The surface this antibody Fv covers is a mostly helical patch on a phage tail assembly chaperone-like domain-containing protein from an Alphaproteobacteria bacterium. It runs from charged side chains, across a stretch of alanines and larger nonpolar residues, to a tryptophan and the adjoining loop. Every structure and binding outcome here is computed, not measured.

Target sequence: MIMENFYIGQDLGLNYAPEAAVWCNCNNAVLQKTNEGHWIISASVIDTADAAKDARIRRNALLSASDWTQLPNAPLSAEEKARWEQYRQHLRDIPKQSGFPTAIDWQEP

Starting Fv: VH: QVQLVQSGAEVKKPGSSVKVSCKASGGNFIKFTISWVRQAPGQGLEWMGGILTVLGTANYAQKFQGRVTITADESTSTAYMELSSLRSEDTAVYYCAREDLSISPFALDVWGKGTTVTVSS VL: QSVLTQPPSVSAAPGQKVTISCSGSSSYNIGYFASWYQQLPGTAPKLLIYDNNKRPSGIPDRFSGSKSGTSATLGITGLQTGDEADYYCGTPDVSNPRIMVFGGGTKLTVL

In silico complex, binder last:
């Protein structure tokens, strides 16, 4: 497959070759149809709904990975348990951040 | 600092079982998961399963469900993987590897040197 | 067949730069905890990158990781002949993060 000569902003006309779609997938781009029916290569923009979904998936995995710290007999000091609970609360509160979902403070445990 | 020492090579007949050990030295074993990853000759890495040592709960890749059993013994800081109903296709190097839940979840940062299991008649 | 797709091989000359991709099999992002492993011939794998872009102690900064959308990328600059190895991506399964999956591996040849 030859992928040369595709670029952001290019007008492909009324139809596009499959190679243009492959190029877009490899180059963070999308095909958009104009009102005149032309296909334009455009830069992908962040879909906020997708970013929020991805952030919640990551957050839930980190909560799951730290569930062991919440067991009564976990091998942790009282100070360690408090640090883990603060971290887990930070994770739960991530969707409440003003930058959510595009600028998230993930903090380390 | 943390090292994983695995048991020696095994030659097995089809239909038998093998149990490979993985002893951890250093670190806090109860805070680990221990994963088992195999690699057939000339092939890629294949995650078989892992155990969360603090709970003794194991998770398995679907391909191995029912044939693999992963256990851990906290008193000896040793994890075990037993693979039953062996076939020639199970000939591989079997690695143990750890994830430290308190540092970097979802990454295998320490690996054993591997245990070669050969299944032949 | 792995749910994580890597090119089977890449090559470059000493001193050059190379990237190795790792793509999920679905339209949603499943590589949000990408890790990368180097396996030199005859040795156990070694962790190069974890949590998408972090390096463990002792890994030189010419190894880098990034994630974009549904894929992860390992970058290696200043290639050395000692970098000839197999490289694997890994990530927890999206639906059960206690399950790990690996990519099929990429053989890097330094010519």
């Amino acid at each position: 497959m030859i992928m040369e000569n595709f670029y952001i902003g290019q007008d492909l006309g009324l139809n596009y070759a499959p190679e243009a779609a492959v190029w877009c997938n490899c180059n963070n781009a999308v095909l958009q149809k104009t009102n005149e029916g032309h296909w334009i290569i455009s830069a992908s923009v962040i879909d906020t709904a997708d970013a929020a979904k991805d952030a919640r998936i990551r957050r839930n995995a980190l909560l799951s990975a730290s569930d062991w710290t919440q067991l009564p007999n976990a091998p942790l000091s009282a100070e360690e348990k408090a640090r883990w609970e603060q971290y887990r609360q930070h994770l739960r509160d991530i969707p409440k951040q003003s930058g959510f979902p595009t600028a998230i403070d993930w903090q380390e445990p | 600092q943390v090292q994983l020492v695995q048991s020696g090579a095994e030659v097995k007949k089809p239909g038998s079982s093998v149990k490979v050990s993985c002893k951890a030295s250093g670190g806090n074993f109860i805070k680990f998961t221990i994963s088992w990853v195999r690699q057939a000759p000339g092939q890629g890495l294949e995650w078989m399963g892992g155990i969360l040592t603090v709970l003794g709960t194991a998770n398995y890749a679907q391909k191995f469900q029912g044939r693999v059993t992963i256990t851990a013994d906290e008193s000896t800081s040793t994890a075990y993987m037993e693979l039953s109903s062996l076939r020639s296709e199970d000939t591989a190097v079997y690695y143990c590897a750890r994830e430290d839940l308190s540092i970097s979840p979802f990454a295998l940062d320490v690996w054993g040197k591997g245990t070669t299991v050969t299944v032949s008649s | 067949q792995s749910v994580l797709t890597q090119p089977p091989s890449v090559s470059a000359a000493p001193g050059q730069k190379v990237t190795i991709s790792c793509s999920g099999s679905s339209s949603y992002n499943i590589g949000y905890f990408a890790s990368w492993y180097q396996q030199l011939p005859g040795t156990a794998p070694k962790l190069l990158i974890y949590d998408n872009n972090k390096r463990p102690s002792g890994i030189p900064d010419r190894f880098s990781g990034s994630k974009s959308g549904t894929s992860a990328t390992l970058g290696i600059t200043g290639l050395q002949t000692g970098d000839e190895a197999d490289y694997y991506c890994g990530t927890p399964d999206v639906s059960n993060p206690r399950i790990m999956v690996f990519g099929g591996g990429t053989k890097l040849t330094v010519l």

Numbering runs sequentially along each chain and follows no antibody scheme. At the start, the light chain covers the target's Ile57, Arg58, Ala61 and Leu62, with salt bridges from light-chain Asp51 to Arg58 and from light-chain Lys54 to Glu108. The heavy chain covers Ala61, Ala65, Trp68, Leu71 and Pro75. Each mutant is built from the current lead and compared with it, beginning with this design.

Heavy-chain Leu101→Tyr, Pro105→Gly and Phe106→Leu together come out far behind in the prediction. In the current lead, these CDR-H3 residues lie against the target's Trp68, Ala65 and the Ala61/Ala65 pair, respectively. The mutant has no reliable pose, so its contacts are unknown. Glycine may loosen the loop, but the replacements cannot be judged separately.

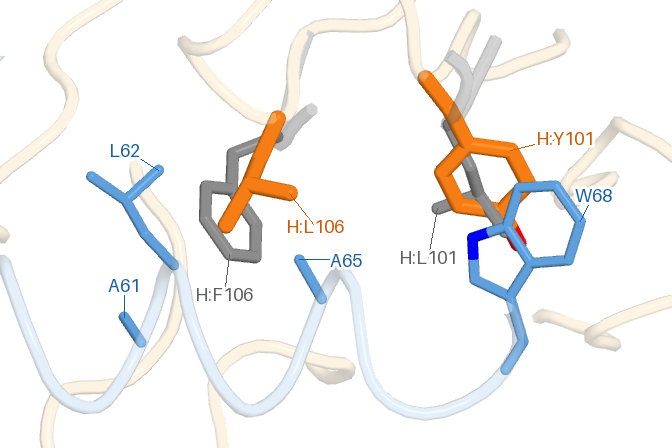
Heavy-chain Leu101→Tyr and Phe106→Leu are overlaid on the earlier pose near Ala61, Leu62, Ala65 and Trp68, with old side chains gray, new ones orange and target residues blue. Dashes in these pictures mark polar contacts in a single prediction; the description keeps to bonds found in a majority of the models.

With heavy-chain Leu55→Phe and light-chain Tyr32→Phe and Pro97→Leu, computed binding goes down. Phe55, in CDR-H2, keeps the target's Leu71 and adds Trp68, while Leu97, in CDR-L3, meets Ala61. Phe32, in CDR-L1, touches Asp54 and Ile57 but lacks the backbone hydrogen bond that Tyr32 makes with Arg58. The pose also shifts, bringing heavy-chain Ser102 against Trp84 and light-chain Lys54 near the similarly charged Arg58. The lost bond and the repulsion may outweigh the extra packing.

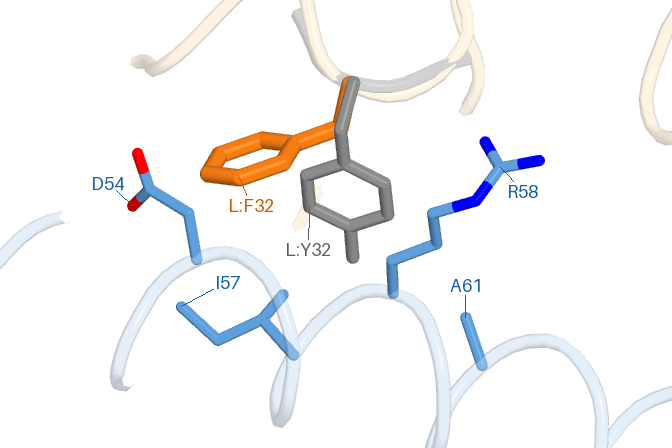
Light-chain Tyr32→Phe is shown with the target's Asp54, Ile57, Arg58 and Ala61.

Combining heavy-chain Ile30→Phe and Pro105→Val with light-chain Phe33→Leu gives a much poorer predicted binder. Ile30, in CDR-H1, normally rests on the target's Pro75, Pro105 on Ala65, and Phe33 on Arg58, Ala61 and Leu62. All the new side chains are nonpolar, yet no dependable pose emerges, which suggests that shape matters as well as hydrophobicity.

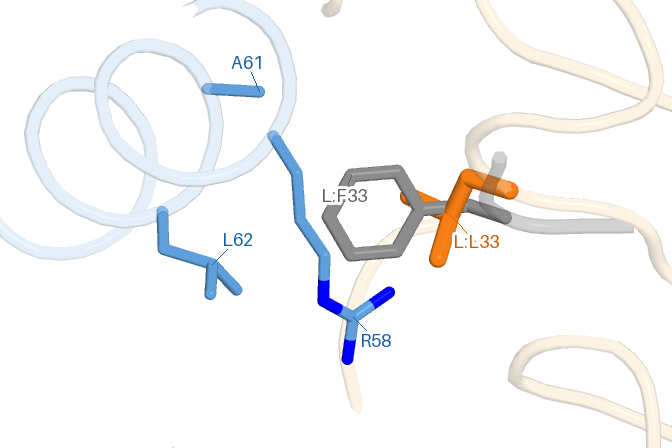
Light-chain Phe33→Leu is superimposed on the earlier pose beside the target's Arg58, Ala61 and Leu62.

On its own, light-chain Phe33→Ala is predicted to be harmful. A methyl group can hardly cover the surface that the ring spans across the target's Arg58, Ala61 and Leu62, and the mutant cannot be placed with confidence. This CDR-L1 ring probably helps anchor the light chain.

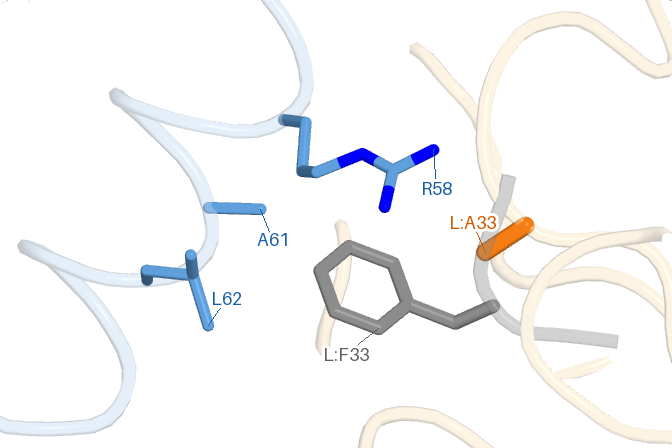
Light-chain Phe33→Ala appears alongside the target's Arg58, Ala61 and Leu62.

Heavy-chain Leu55→Tyr and Phe106→Leu, joined by light-chain Tyr32→Val, leave computed binding about level. Tyr55 keeps the target's Leu71 and reaches Asp67, hydrogen bonding to its backbone. Val32 fits against Asp54, Ile57 and Arg58, though without the backbone hydrogen bond. Leu106 holds only Ala61, and heavy-chain Pro105 also leaves Ala65. Gains and losses may cancel, and the current lead stays.

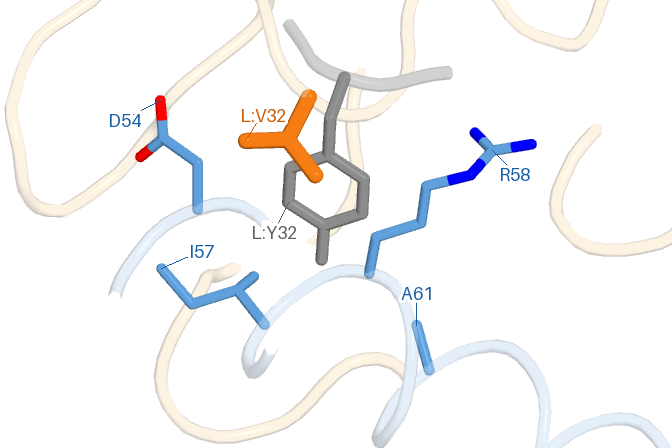
Light-chain Tyr32→Val is drawn with the target's Asp54, Ile57, Arg58 and Ala61.

The mutant carrying heavy-chain Val54→Thr and Pro105→Asn plus light-chain Tyr28→His falls far behind in the prediction. Beforehand, Val54 only grazes the target's Trp68 and Tyr28 has no consistent contact, whereas Pro105 sits on Ala65. Losing the proline's packing and rigidity is a plausible cause, though it is not isolated and there is no trustworthy pose to inspect.

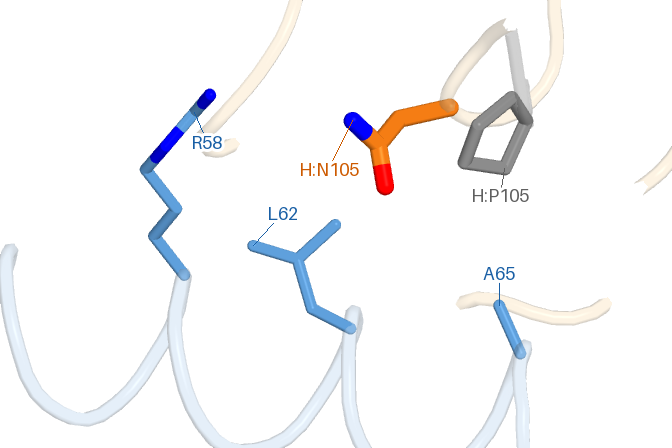
Heavy-chain Pro105→Asn is laid over the earlier pose near the target's Arg58, Leu62 and Ala65.

Light-chain Tyr32→Val alone comes out ahead in the prediction and becomes the current lead. Tyrosine packs only against the target's Ile57, while valine nestles against Asp54, Ile57 and Arg58 and retains the backbone hydrogen bond to Arg58. A compact, branched side chain seems to sit more snugly on this helix. The result also suggests that the heavy-chain replacements accompanying Val32 earlier offset its benefit.

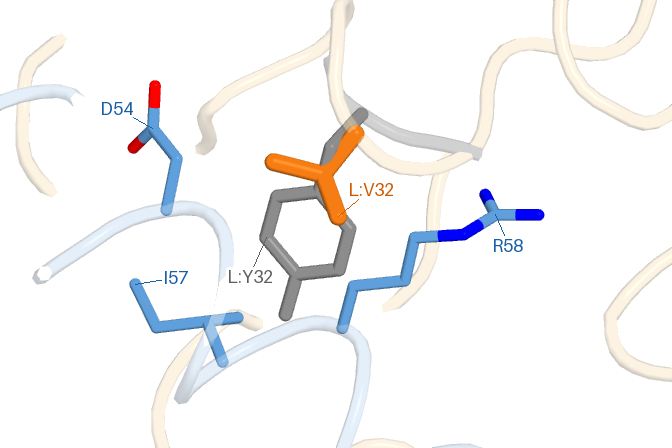
Light-chain Tyr32→Val is shown by the target's Asp54, Ile57 and Arg58, with the old binder overlaid on the new pose.

Computed binding drops sharply with heavy-chain Leu55→Asp and Phe106→Asn and light-chain Arg98→Asp. In the current lead, Leu55 covers the target's Leu71, Phe106 covers Ala61 and Ala65, and Arg98 merely brushes Ser64. No credible pose remains. Burying polar groups against nonpolar surface costs them their water without offering new partners, which may contribute here.

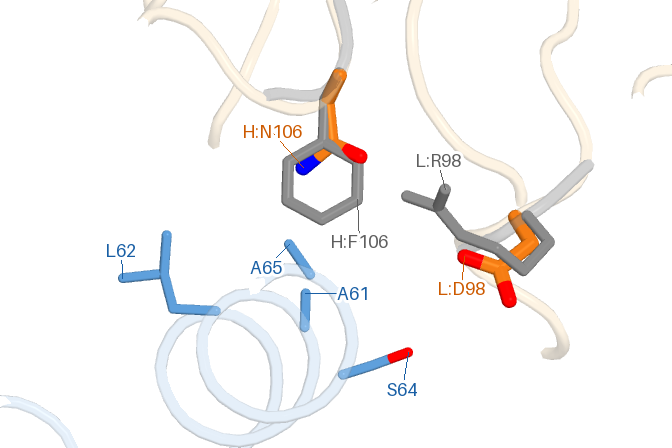
Heavy-chain Phe106→Asn and light-chain Arg98→Asp are superimposed on the earlier pose near the target's Ala61, Leu62, Ser64 and Ala65.

Heavy-chain Leu55→Met with light-chain Asn29→Arg and Asp51→Val is predicted to be very harmful. Methionine is a mild substitute beside the target's Leu71, but the other replacements remove the side chains that hydrogen bond to Asp54 and pair with Arg58. Those polar links are the likelier loss, although the pose is too uncertain to confirm it.

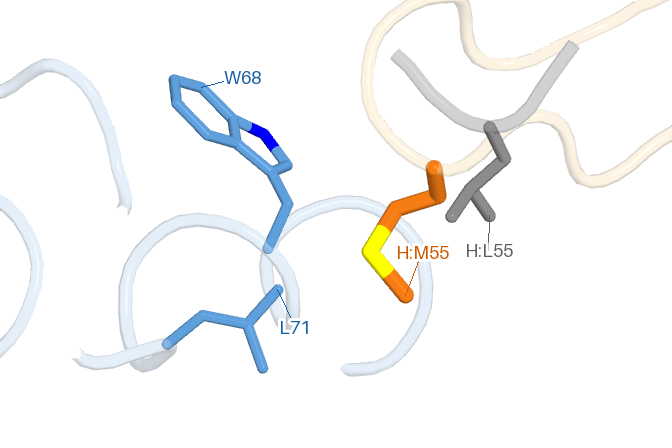
Heavy-chain Leu55→Met is pictured with the target's Trp68 and Leu71.

Heavy-chain Lys31→Asn plus light-chain Val32→Lys and Val94→Asp makes a far poorer predicted binder. Lys31 lies along the target's Trp68 in the current lead, and both valines touch Ile57. The mutant finds no convincing pose, perhaps because it puts charges around that isoleucine and a lysine close to Arg58.

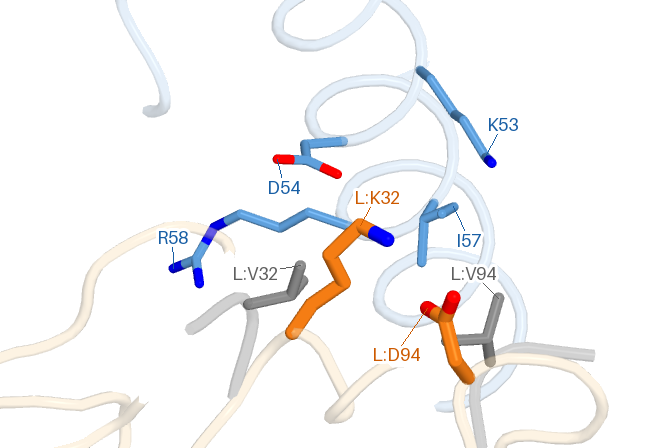
Light-chain Val32→Lys and Val94→Asp are overlaid on the earlier pose beside the target's Lys53, Asp54, Ile57 and Arg58.

Light-chain Phe33→Asn lowers computed binding. The asparagine keeps none of the ring's contacts with the target's Arg58, Ala61 and Leu62, and the Fv shifts. Heavy-chain Lys31 gains a salt bridge to Glu80, Leu52 meets Trp68, and Val54 moves from Leu71 to Pro75. Meanwhile heavy-chain Leu101 loses Trp68, and light-chain Asn29 loses its hydrogen bond to Asp54. As with alanine, removing the ring appears to unseat the binder.

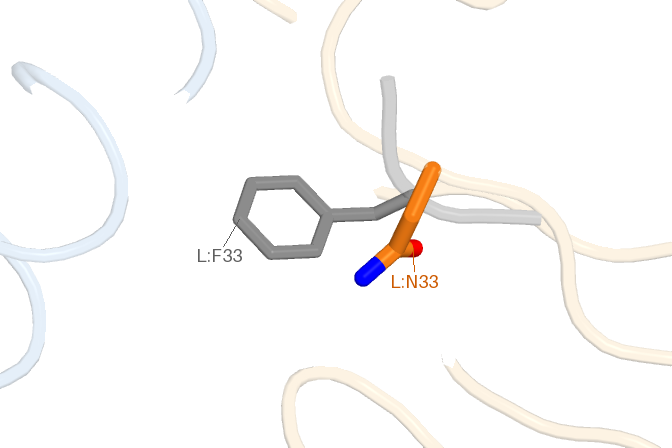
Light-chain Phe33→Asn is shown with the old binder laid onto the new pose, with no target residue near enough to draw.

Light-chain Asp51→Tyr ends up far behind in the prediction. This CDR-L2 position trades its salt bridge with the target's Arg58 for packing on Leu62, and the Fv adopts a different pose. The charge pair probably helps set the orientation, though tyrosine's bulk could also be responsible.

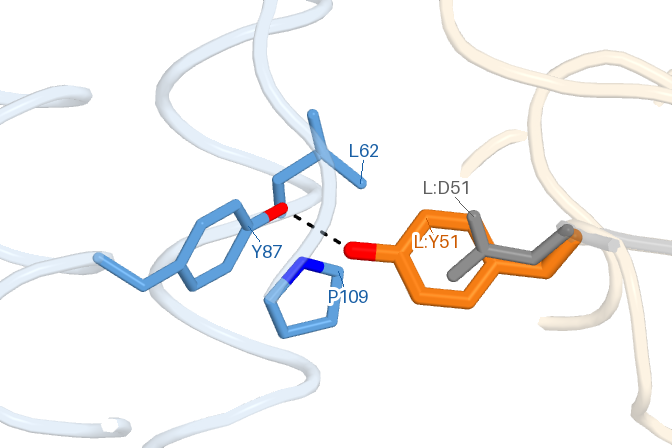
Light-chain Asp51→Tyr appears near the target's Leu62, Tyr87 and Pro109, with the old binder overlaid on the new pose.

When heavy-chain Pro105→Arg accompanies light-chain Phe33→Trp and Pro97→Val, computed binding goes down steeply. The original residues sit close against the helix: Pro105 on the target's Ala65, Phe33 on Arg58, Ala61 and Leu62, and Pro97 on Ala61. Larger side chains may crowd this face, and losing both prolines may reshape the loops, but no reliable pose is available to check.

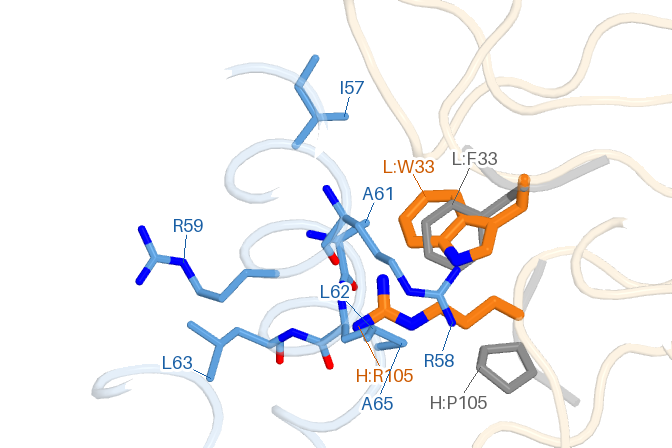
Light-chain Phe33→Trp and heavy-chain Pro105→Arg are laid over the earlier pose along the target's Ile57, Arg58, Arg59, Ala61, Leu62, Leu63 and Ala65.

Light-chain Phe33→Tyr, Asp51→Asn and Val94→Ser are together predicted to be strongly harmful. They add a hydroxyl to the ring by the target's Leu62, neutralize the partner of Arg58 and take a nonpolar side chain away from Ile57. Each looks modest, yet the combination has no well-defined pose.

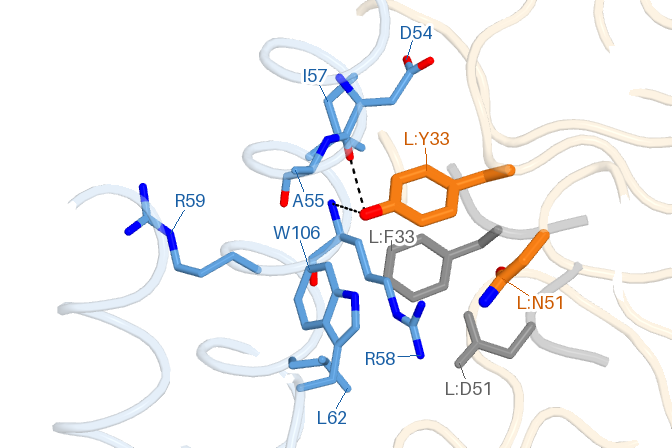
Light-chain Phe33→Tyr and Asp51→Asn are shown among target residues including Asp54, Ile57, Arg58 and Leu62.

Heavy-chain Lys31→Leu with light-chain Asp51→Glu and Arg98→Asn is a much poorer predicted binder. The original residues contact the target's Trp68, Arg58 and, faintly, Ser64. Glutamate keeps the negative charge but reaches farther, so salt-bridge geometry may matter. With other changes present and no dependable pose, that remains a guess.

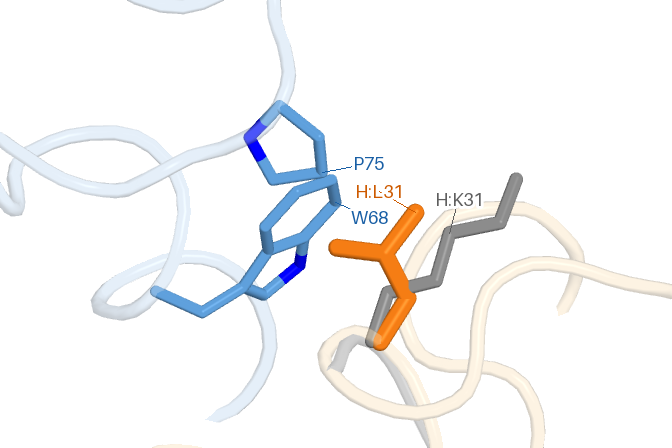
Heavy-chain Lys31→Leu is superimposed on the earlier pose next to the target's Trp68 and Pro75.

With heavy-chain Val54→Ile, Leu55→Asn and Phe106→Leu, computed binding goes up, and this mutant becomes the current lead. Where valine touches only the target's Leu71, isoleucine extends to Asn73 and Ala74. Asn55 still lies against Leu71, and Leu106 keeps both Ala61 and Ala65. Heavy-chain Lys31 additionally reaches Pro75, and light-chain Pro97 settles on Ser64. Fuller coverage of the target's loop is a reasonable explanation, but no single replacement can take the credit.

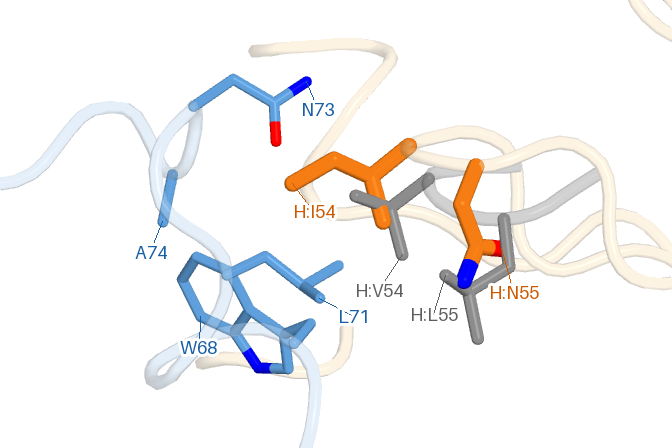
Heavy-chain Val54→Ile and Leu55→Asn are drawn with the target's Trp68, Leu71, Asn73 and Ala74.

Heavy-chain Ile54→Trp, Leu101→Pro and Ser102→Gly come out far behind in the prediction. Trp54 touches the target's Trp68 and Leu71 but gives up Asn73 and Ala74. Pro101 keeps Trp68 and loses Ala65, while Gly102 skims only Trp84, where serine also skims Trp68. Light-chain Lys54 again approaches Arg58. Thinner packing and that repulsion could both contribute.

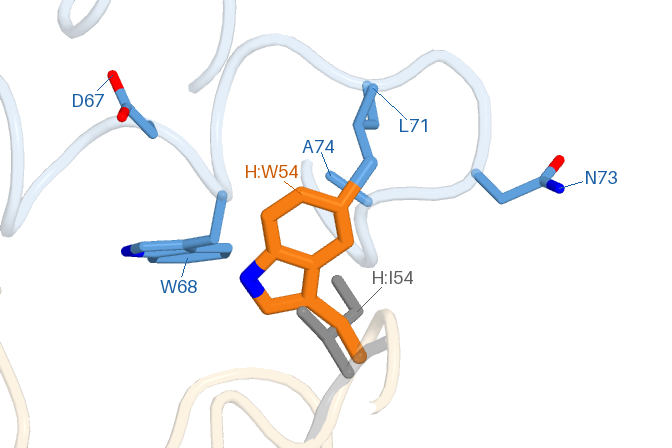
Heavy-chain Ile54→Trp is shown with the target's Asp67, Trp68, Leu71, Asn73 and Ala74.

The best design overall carries light-chain Tyr32→Val with heavy-chain Val54→Ile, Leu55→Asn and Phe106→Leu. It is a far better predicted binder than the starting Fv, although its modelled interface is only moderately confident.

Its sequence is: VH: QVQLVQSGAEVKKPGSSVKVSCKASGGNFIKFTISWVRQAPGQGLEWMGGILTINGTANYAQKFQGRVTITADESTSTAYMELSSLRSEDTAVYYCAREDLSISPLALDVWGKGTTVTVSS VL: QSVLTQPPSVSAAPGQKVTISCSGSSSYNIGVFASWYQQLPGTAPKLLIYDNNKRPSGIPDRFSGSKSGTSATLGITGLQTGDEADYYCGTPDVSNPRIMVFGGGTKLTVL

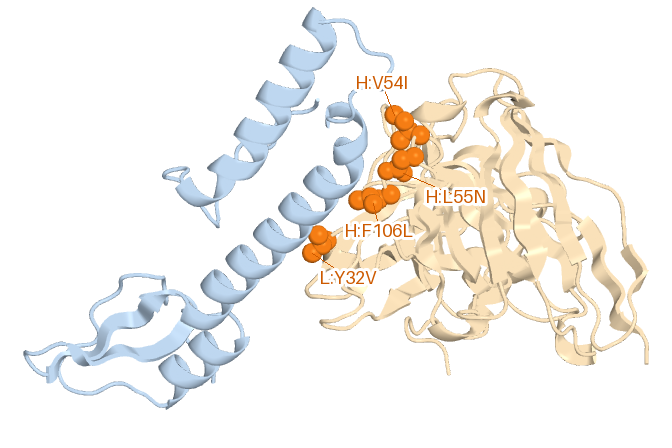
The whole final complex is shown with the target pale blue, the binder pale orange and side chains that differ from the start as orange spheres.

For this target, the predictions favor close nonpolar packing along the helix, supported by a few polar links. On the light chain, that means a compact valine at 32 against the target's Asp54, Ile57 and Arg58, phenylalanine at 33 over Arg58, Ala61 and Leu62, and aspartate at 51 paired with Arg58. These have the clearest support, because each position is tested alone. The best design also keeps light-chain Asn29 bonded to Asp54, Lys54 paired with Glu108, Val94 on Ile57, and Pro97 on Ala61 and Ser64.

On the heavy chain, the evidence comes from combinations. It favors medium aliphatic side chains, with Leu101 and Leu106 over the target's Ala61, Ala65 and Trp68, and Ile54 along Leu71, Asn73 and Ala74. Heavy-chain Ile30 and Lys31 cover Pro75, and position 55 accepts a neutral polar residue beside Leu71. The predictions argue against small replacements at light-chain 33 and against trading Asp51 for an aromatic. More tentatively, they discourage changing heavy-chain Pro105, placing charges against the target's Ile57, and bringing positive charge near Arg58.